Student: A leucine set between a proline and a tyrosine marks one loop of this site. What protein is it in, and what binds there?

Tutor: The target is a phosphoadenosine phosphosulphate reductase domain-containing protein, and the candidate is a 68-residue minibinder. All structures and outcomes here are computed, with no measurement behind them.

Student: The target sequence is MFNPSLQTIWGGGNLTAVFCDTGWEHPDTYKHVNDVCLQMGVRLITLKSKYDFVSLAAHKKRFPSTNARFCTSELKMKPMIDYVLSLKESCIIIQGIRAGESTARAAMEEECMYFKSYFQPNKKGRTENYRSKDVKEWCSQYDASVLRPIFKWSAQQVIDCILDAGQKPNPLYYRGFSRVGCFPCIMCRHKEIELIAKNDPKMCQRLIQAEKSVGHSFFPPLYIPQRFCKNKQYPYVEEVLEYVKEHTPDMFEPEGGYACMSLFHGLCE

The starting binder is MKYDFGNYPKLGKMSPASLAKLLEAAREGDAKAVLEELDATEDDLIIARHVLHDVFFEEEEERERAAQ

A model of the two together, with the target as the first chain:
Amino acid sequence: MFNPSLQTIWGGGNLTAVFCDTGWEHPDTYKHVNDVCLQMGVRLITLKSKYDFVSLAAHKKRFPSTNARFCTSELKMKPMIDYVLSLKESCIIIQGIRAGESTARAAMEEECMYFKSYFQPNKKGRTENYRSKDVKEWCSQYDASVLRPIFKWSAQQVIDCILDAGQKPNPLYYRGFSRVGCFPCIMCRHKEIELIAKNDPKMCQRLIQAEKSVGHSFFPPLYIPQRFCKNKQYPYVEEVLEYVKEHTPDMFEPEGGYACMSLFHGLCE
Amino acid sequence: MKYDFGNYPKLGKMSPASLAKLLEAAREGDAKAVLEELDATEDDLIIARHVLHDVFFEEEEERERAAQ
């Protein structure tokens, strides 16, 4: 079950799959997660925030960026923290994170305390403060640890394990996407947007409508050459979609890039 | 203007001249040769664009605050 929005919790002799539904996943991902959990007989719970991706961005009057990752904290981390705090037992949170996925993930630990960031200051001398009193009280009675059992695995070992278990990878991987969490990712490459522009008119409309609802561009400045942007500063979705259809990017295999939109990242530095 | 490359040490070590060259190439629409020259990846450029986006957004918020 290789999906960045999905975690597994072991506690009280039970295994529960937890999916944080942001409202910005591909429909195939929602179906895939449900099908895998049913086939494996694992209980699935879905966590939601009061916002979804678009309504949160509209509230902030911008889409997230690499340094303004409010979607991960509000839509994934806080609901997960709230769920863990509701437990009356110690647990192990199992994450499908590999070191080879990005430089940031390579710096993570294979095992750690889930609430580590509440007790150990970051580089700026700050600790996490979301419900910090509740977290510290909960930690006085229970323990939440993180285990990343595939951390040292290659991508091929993950695929082999999935196939050996009689499962299928997320179908988006077969269509050439390298990121299957938030769809599309704010970090998406030109090739990924080209695939959407040429093959997925429903997703194109979702992007256009989301941008209108938020009132700001989804894509960062200089995502496409400035001459293709009417306002000269921000490339809006319709301009980007037109650009990538006419200007096929020359792109090699994805490398371990920055998966900053991957959930759970902020608690483990 | 100061860019915060926080978790992206390669870009943070890049000279201001090299970064300006990379962003100007992106503005014109041909960054491939500059990426090769700087031994940088497409992902490095994506991050640089997002850092620039944050700077522009902060400038817009500051202008809005000063106008209130």
């Amino acid at each position: 079950m290789f999906n960045p929005s999905l975690q597994t919790i072991w506690g009280g002799g039970n295994l529960t799959a937890v999916f944080c539904d942001t409202g910005w996943e591909h429909p195939d991902t929602y179906k895939h997660v449900n099908d895998v959990c049913l086939q494996m007989g694992v209980r699935l719970i879905t966590l939601k925030s009061k916002y979804d991706f678009v309504s949160l961005a509209a509230h902030k009057k911008r889409f997230p960026s690499t340094n303004a990752r409010f979607c991960t904290s509000e839509l994934k981390m806080k609901p997960m923290i709230d769920y863990v705090l509701s437990l009356k037992e110690s647990c192990i949170i199992i994450q499908g994170i590999r070191a080879g996925e990005s430089t940031a993930r390579a710096a993570m630990e294979e095992e750690c305390m889930y609430f580590k960031s509440y007790f150990q200051p970051n580089k700026k001398g700050r600790t996490e403060n979301y419900r910090s009193k509740d977290v510290k009280e909960w930690c006085s009675q229970y323990d939440a640890s993180v285990l990343r059992p595939i951390f040292k695995w290659s991508a091929q070992q993950v695929i082999d394990c999935i196939l050996d278990a009689g499962q299928k990878p997320n179908p988006l991987y077969y269509r050439g996407f390298s990121r299957v969490g938030c769809f599309p990712c704010i970090m998406c490459r030109h090739k990924e947007i080209e695939l959407i522009a040429k093959n997925d008119p429903k997703m194109c409309q979702r992007l256009i409508q989301a941008e209108k609802s938020v009132g700001h561009s989804f894509f960062p400045p200089l995502y496409i050459p400035q001459r293709f942007c009417k306002n000269k500063q921000y490339p809006y979705v319709e301009e980007v979609l037109e650009y990538v259809k006419e200007h096929t990017p020359d792109m090699f295999e994805p490398e371990g890039g920055y998966a900053c939109m991957s959930l759970f990242h902020g608690l483990c530095e | 203007m100061k860019y915060d490359f926080g978790n992206y040490p390669k870009l943070g070590k890049m000279s201001p001249a090299s970064l300006a060259k990379l962003l100007e190439a992106a503005r014109e629409g041909d960054a491939k040769a500059v990426l090769e020259e700087l031994d940088a990846t497409e992902d490095d450029l994506i991050i640089a664009r997002h850092v620039l986006h944050d700077v522009f957004f902060e400038e817009e918020e500051e202008r809005e605050r000063a106008a209130q």

Does p.Asp54Ser make a better binder?

Tutor: No, it is predicted to be far poorer. Asp54, on binder helix 4, forms a salt bridge with target Arg62 and a hydrogen bond to target Ser65. With serine, no reliable pose emerges, suggesting that the carboxylate is an anchor. The start remains the working design.

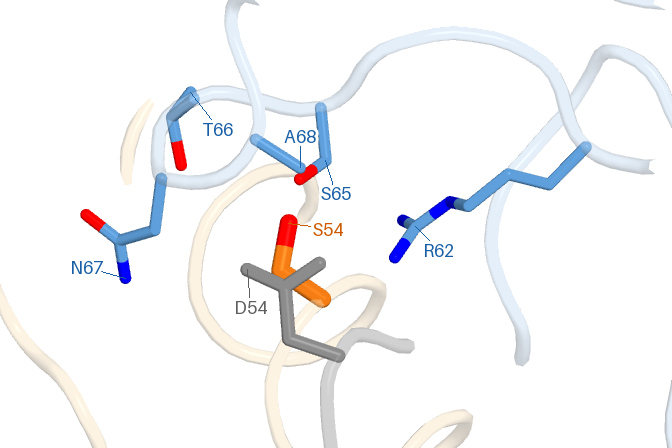
p.Asp54Ser laid onto the earlier pose near target Arg62 and Ser65, with the old side chain gray, the new orange and target residues blue. Only one of the repeated predictions is pictured each time, with dashes for its possible hydrogen bonds; a bond that most other predictions lack is treated as absent in the text.

Student: Does binding survive p.Ala26Glu + p.Arg49Lys intact?

Tutor: Yes, predicted binding is about the same. Lys49 reproduces arginine's contacts with target Pro220, Leu222 and Tyr223, while Glu26 gives up alanine's contact with Leu222. Neither mutation is kept.

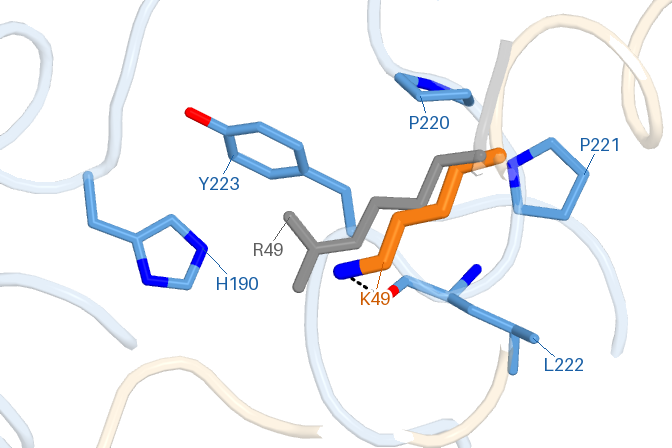
p.Arg49Lys beside target Pro220, Leu222 and Tyr223.

Student: What does p.Ala26Arg do to the interaction?

Tutor: It loosens it in the model, and is dropped. From helix 2, Arg26 reaches target Ile224 and Pro225 and hydrogen-bonds to the Leu222 backbone. However, binder Leu23 and Arg27 lose Leu222, so the long side chain may displace its neighbors.

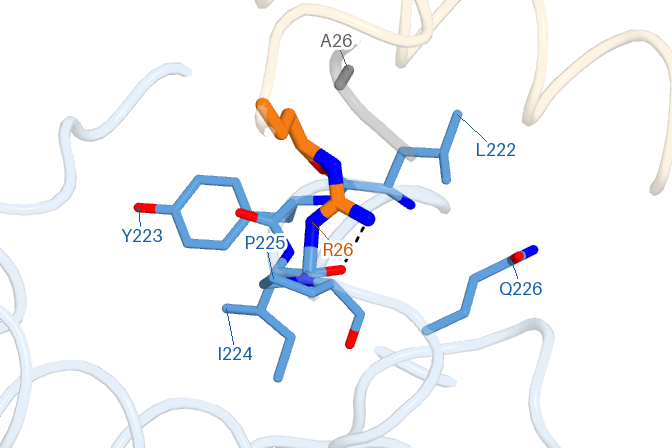
p.Ala26Arg beside target Leu222, Ile224 and Pro225.

Student: How does p.Arg49Leu alter the interaction?

Tutor: The predicted interaction is enhanced, making this the working design. Leucine still rests against target Pro220 and Leu222, though the Tyr223 contact and the hydrogen bond to Leu222's backbone go. This nonpolar patch plausibly prefers an uncharged partner. Binder Glu42 also gains hydrogen bonds with target His190 and Glu253.

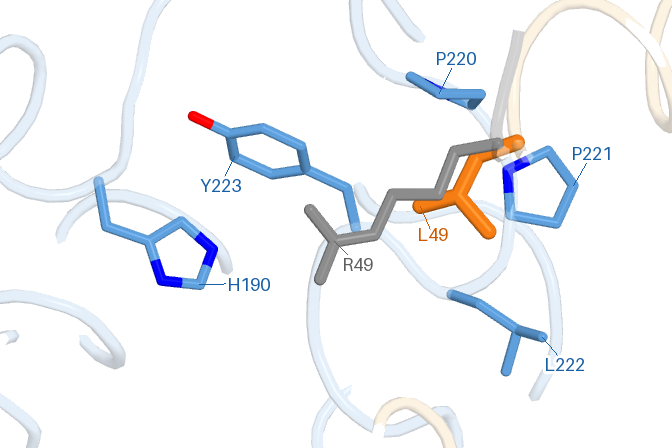
p.Arg49Leu beside target Pro220, Leu222 and Tyr223.

Student: What is the impact of p.Arg27Tyr + p.Glu64Arg on binding strength?

Tutor: Predicted strength increases, and both join the working design. Arg27 by now touches only target Leu222; Tyr27 also lies against Gln226 and restores a backbone-to-backbone hydrogen bond with it. Position 64 has no stable contact either way. Tyrosine is the easier explanation, but the pair shares the credit.

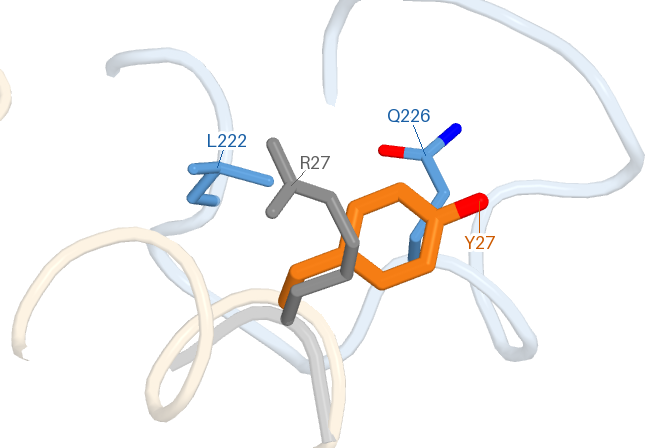
p.Arg27Tyr beside target Leu222 and Gln226.

Student: Will p.Lys32Arg let the binder engage more strongly?

Tutor: No, less strongly in the prediction, so lysine stays. On helix 3, Lys32 lies against target Asp250, whereas arginine meets Met251 instead. The charge is conserved, but it may be less well placed.

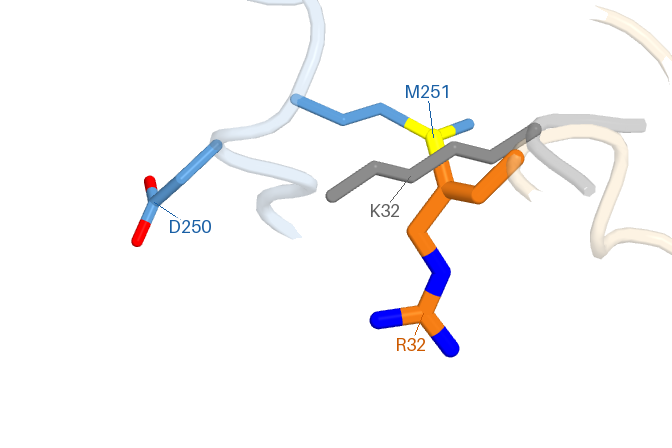
p.Lys32Arg near target Asp250 and Met251.

Student: Is the p.Tyr8Ser version a better binder?

Tutor: Yes, it is predicted to be better and becomes the working design. Tyr8, in a binder loop, hydrogen-bonds to the backbone of target Thr66; serine has no lasting contact. Binder Asn7 and Asp43 gain contacts with target Tyr258, so the benefit may come indirectly, from how the binder settles.

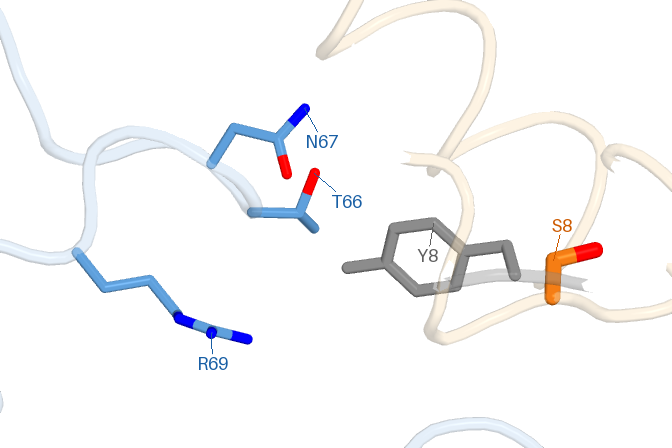
p.Tyr8Ser near target Thr66 and Asn67.

Student: Does binding come through p.Glu61Gln intact?

Tutor: Yes, intact in the model, with no clear gain. Neither side chain at this helix 4 position steadily touches the target, which may be why the charge matters little. It is not adopted.

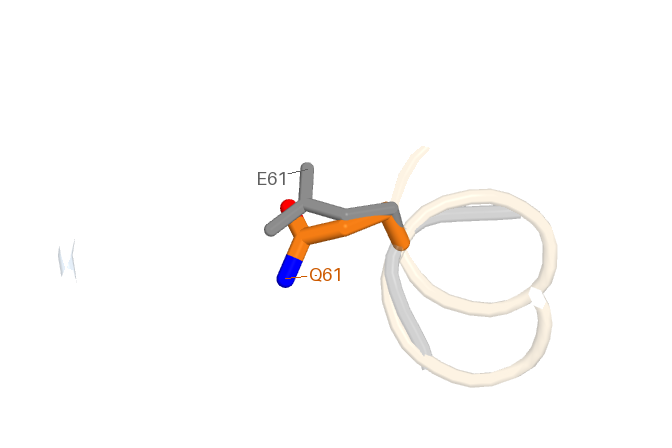
p.Glu61Gln, with no target residue close enough to draw.

Student: Say what p.Phe56Gln does to the interaction.

Tutor: It is predicted to loosen it greatly, so phenylalanine stays. The ring lies against target Pro221, Gln233 and Tyr234, while glutamine offers only a hydrogen bond to Gln233. One polar link apparently cannot replace that broad packing.

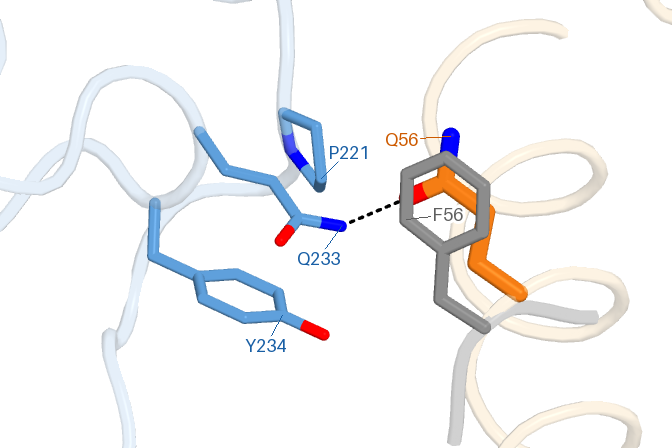
p.Phe56Gln beside target Pro221, Gln233 and Tyr234.

Student: How is the interaction altered by p.Glu42Ala + p.Ile47Leu?

Tutor: The modelled interaction is diminished, and neither is kept. On helix 4, Glu42 touches target Arg189 and Met251 and hydrogen-bonds with His190 and Glu253; alanine merely touches Arg189 and Phe252. Leu47 keeps target Met187 but trades Tyr258 for Thr66. Either mutation could be responsible.

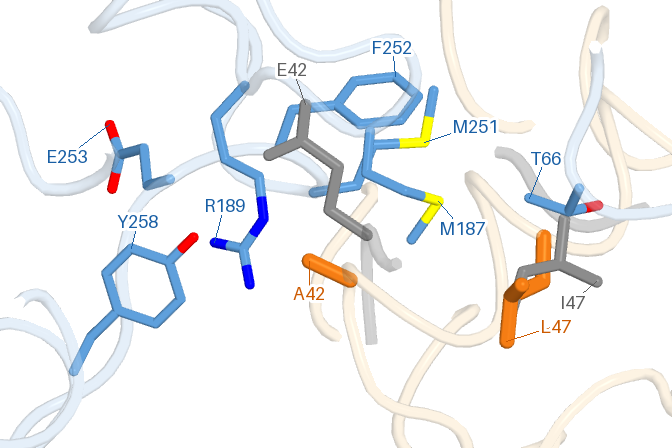
p.Glu42Ala + p.Ile47Leu near target Met187, Arg189 and Tyr258.

Student: What impact does p.Ile47Phe have on binding strength?

Tutor: Computed strength decreases sharply, so isoleucine stays. Ile47 contacts target Met187 and Tyr258, but phenylalanine loses both and meets Thr66. Both side chains are hydrophobic, so shape probably decides the fit.

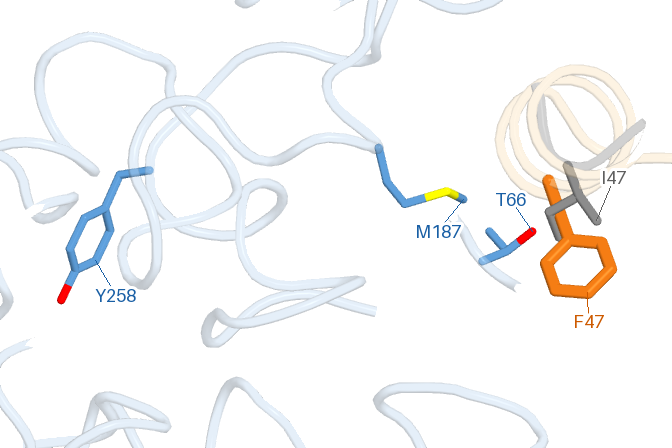
p.Ile47Phe near target Thr66, Met187 and Tyr258.

Student: Will the binder engage more strongly with p.Glu42Leu?

Tutor: No, far less strongly in the prediction, and it is set aside. Leucine touches target Arg189, Phe252, Glu253 and Pro254 but loses glutamate's hydrogen bonds. Nonpolar packing seems a poor substitute for a carboxylate that can bond to the His190 backbone.

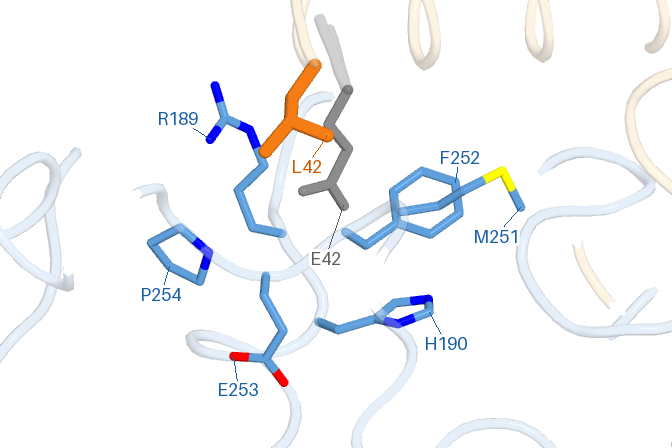
p.Glu42Leu near target Arg189, His190 and Phe252.

Student: Does p.Tyr27Arg + p.Gly29Asn give a better binder?

Tutor: No, a much poorer one is predicted, and both are dropped. Arg27 keeps target Leu222 but loses Gln226, including the backbone hydrogen bond. Gly29, in a loop, grazes target Pro225 and Arg227, while asparagine holds no contact. Losing glycine's flexibility may contribute, but the effects cannot be separated.

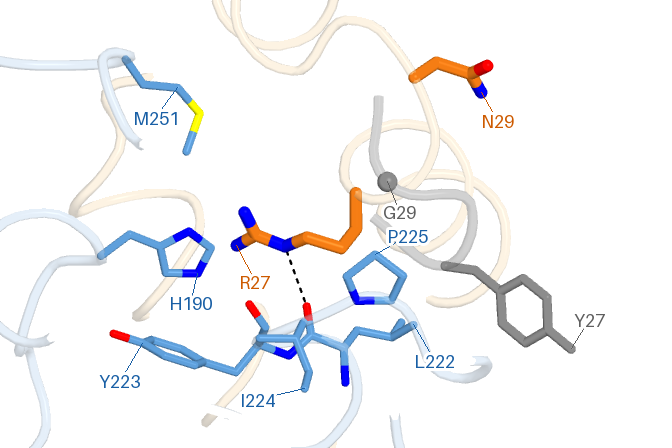
p.Tyr27Arg + p.Gly29Asn near target Leu222 and Pro225, with the old binder laid onto the new pose.

Student: Does binding survive p.Ile46Trp + p.Phe57Asp?

Tutor: It weakens greatly in the model, so neither stays. Both sit on helix 4. Ile46 contacts target Met187 and Tyr223; tryptophan leaves Met187 and adds Cys188, Arg189 and Phe252. Phe57 lies against target Lys61 and Arg62; aspartate loses Lys61, salt-bridges to Arg62 and hydrogen-bonds to Tyr234. The pose shifts, so those attractive new contacts may cost the overall fit.

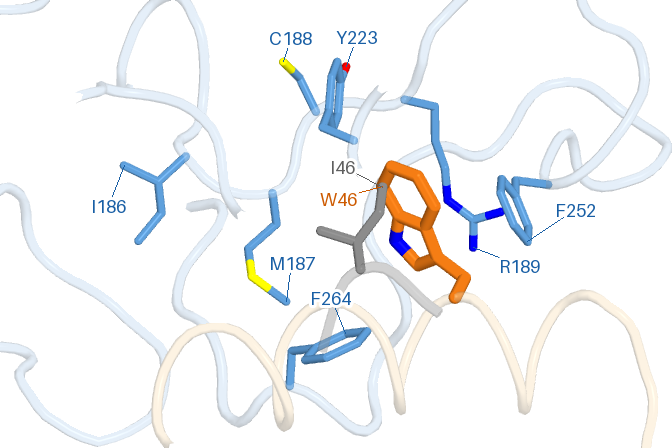
p.Ile46Trp among target Met187, Arg189, Tyr223 and Phe252.

Student: And what does p.Glu42Ile do?

Tutor: It loosens the predicted interaction, and glutamate stays. Isoleucine touches target Arg189, Phe252 and Pro254 but, like leucine, lacks the hydrogen bonds to His190 and Glu253. The contacts don't explain why it suffers less than leucine.

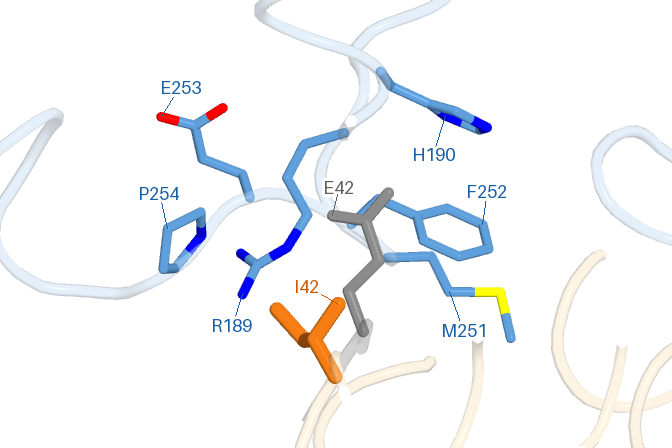
p.Glu42Ile near target Arg189, Phe252 and Pro254.

Student: How does p.Glu42His + p.Leu49Ala change the interaction?

Tutor: The predicted interaction is greatly diminished, and neither is kept. His42 hydrogen-bonds to the backbone of target Glu253 but loses Arg189 and His190. Leu49 by now contacts target Pro220, Leu222 and Tyr223, while alanine reaches only Pro220. Both losses may count.

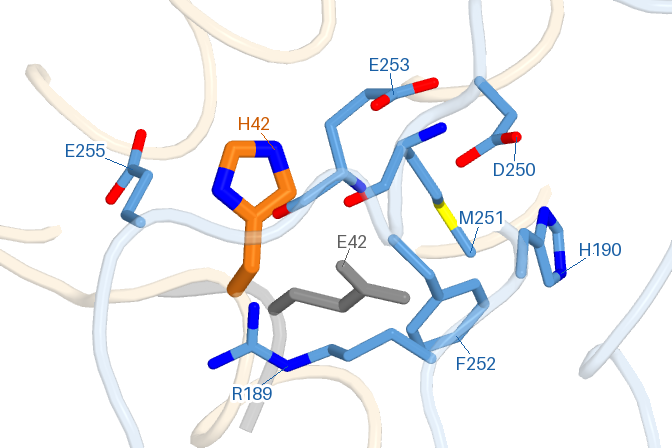
p.Glu42His near target Arg189, His190 and Glu253.

Student: Which design is best overall?

Tutor: The one carrying p.Tyr8Ser + p.Arg27Tyr + p.Arg49Leu + p.Glu64Arg. It is predicted to bind far better than the start, with a confidently modelled interface.

Its sequence is MKYDFGNSPKLGKMSPASLAKLLEAAYEGDAKAVLEELDATEDDLIIALHVLHDVFFEEEEERRRAAQ

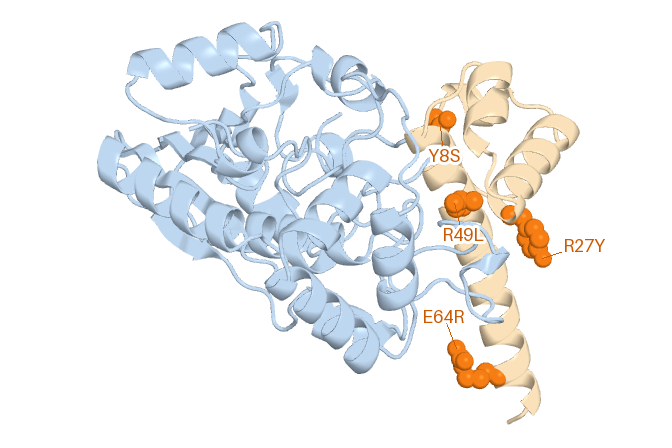
The final complex, with the target pale blue, the binder pale orange and side chains that differ from the start as orange spheres.

Student: So what does this target want from a binder?

Tutor: The predictions favor a helix 4 that combines fitted hydrophobic side chains with acidic anchors. Binder Leu49 covers target Pro220, Leu222 and Tyr223, Phe56 supplies a ring against Pro221 and Tyr234, and Ile47 fits Met187 and Tyr258. Binder Asp54 pairs with target Arg62 and Ser65, and Glu42 bonds to the His190 backbone.

Outside that helix, they favor lysine at binder position 32, near target Asp250, and serine over tyrosine at 8. Tyrosine at 27, beside target Leu222 and Gln226, looks useful, though it is never changed alone.

They disfavor removing either acidic anchor, making position 56 a glutamine, or putting phenylalanine at 47 or arginine at 26 or 32. An added contact appears to be of little value when it unseats the ones around it.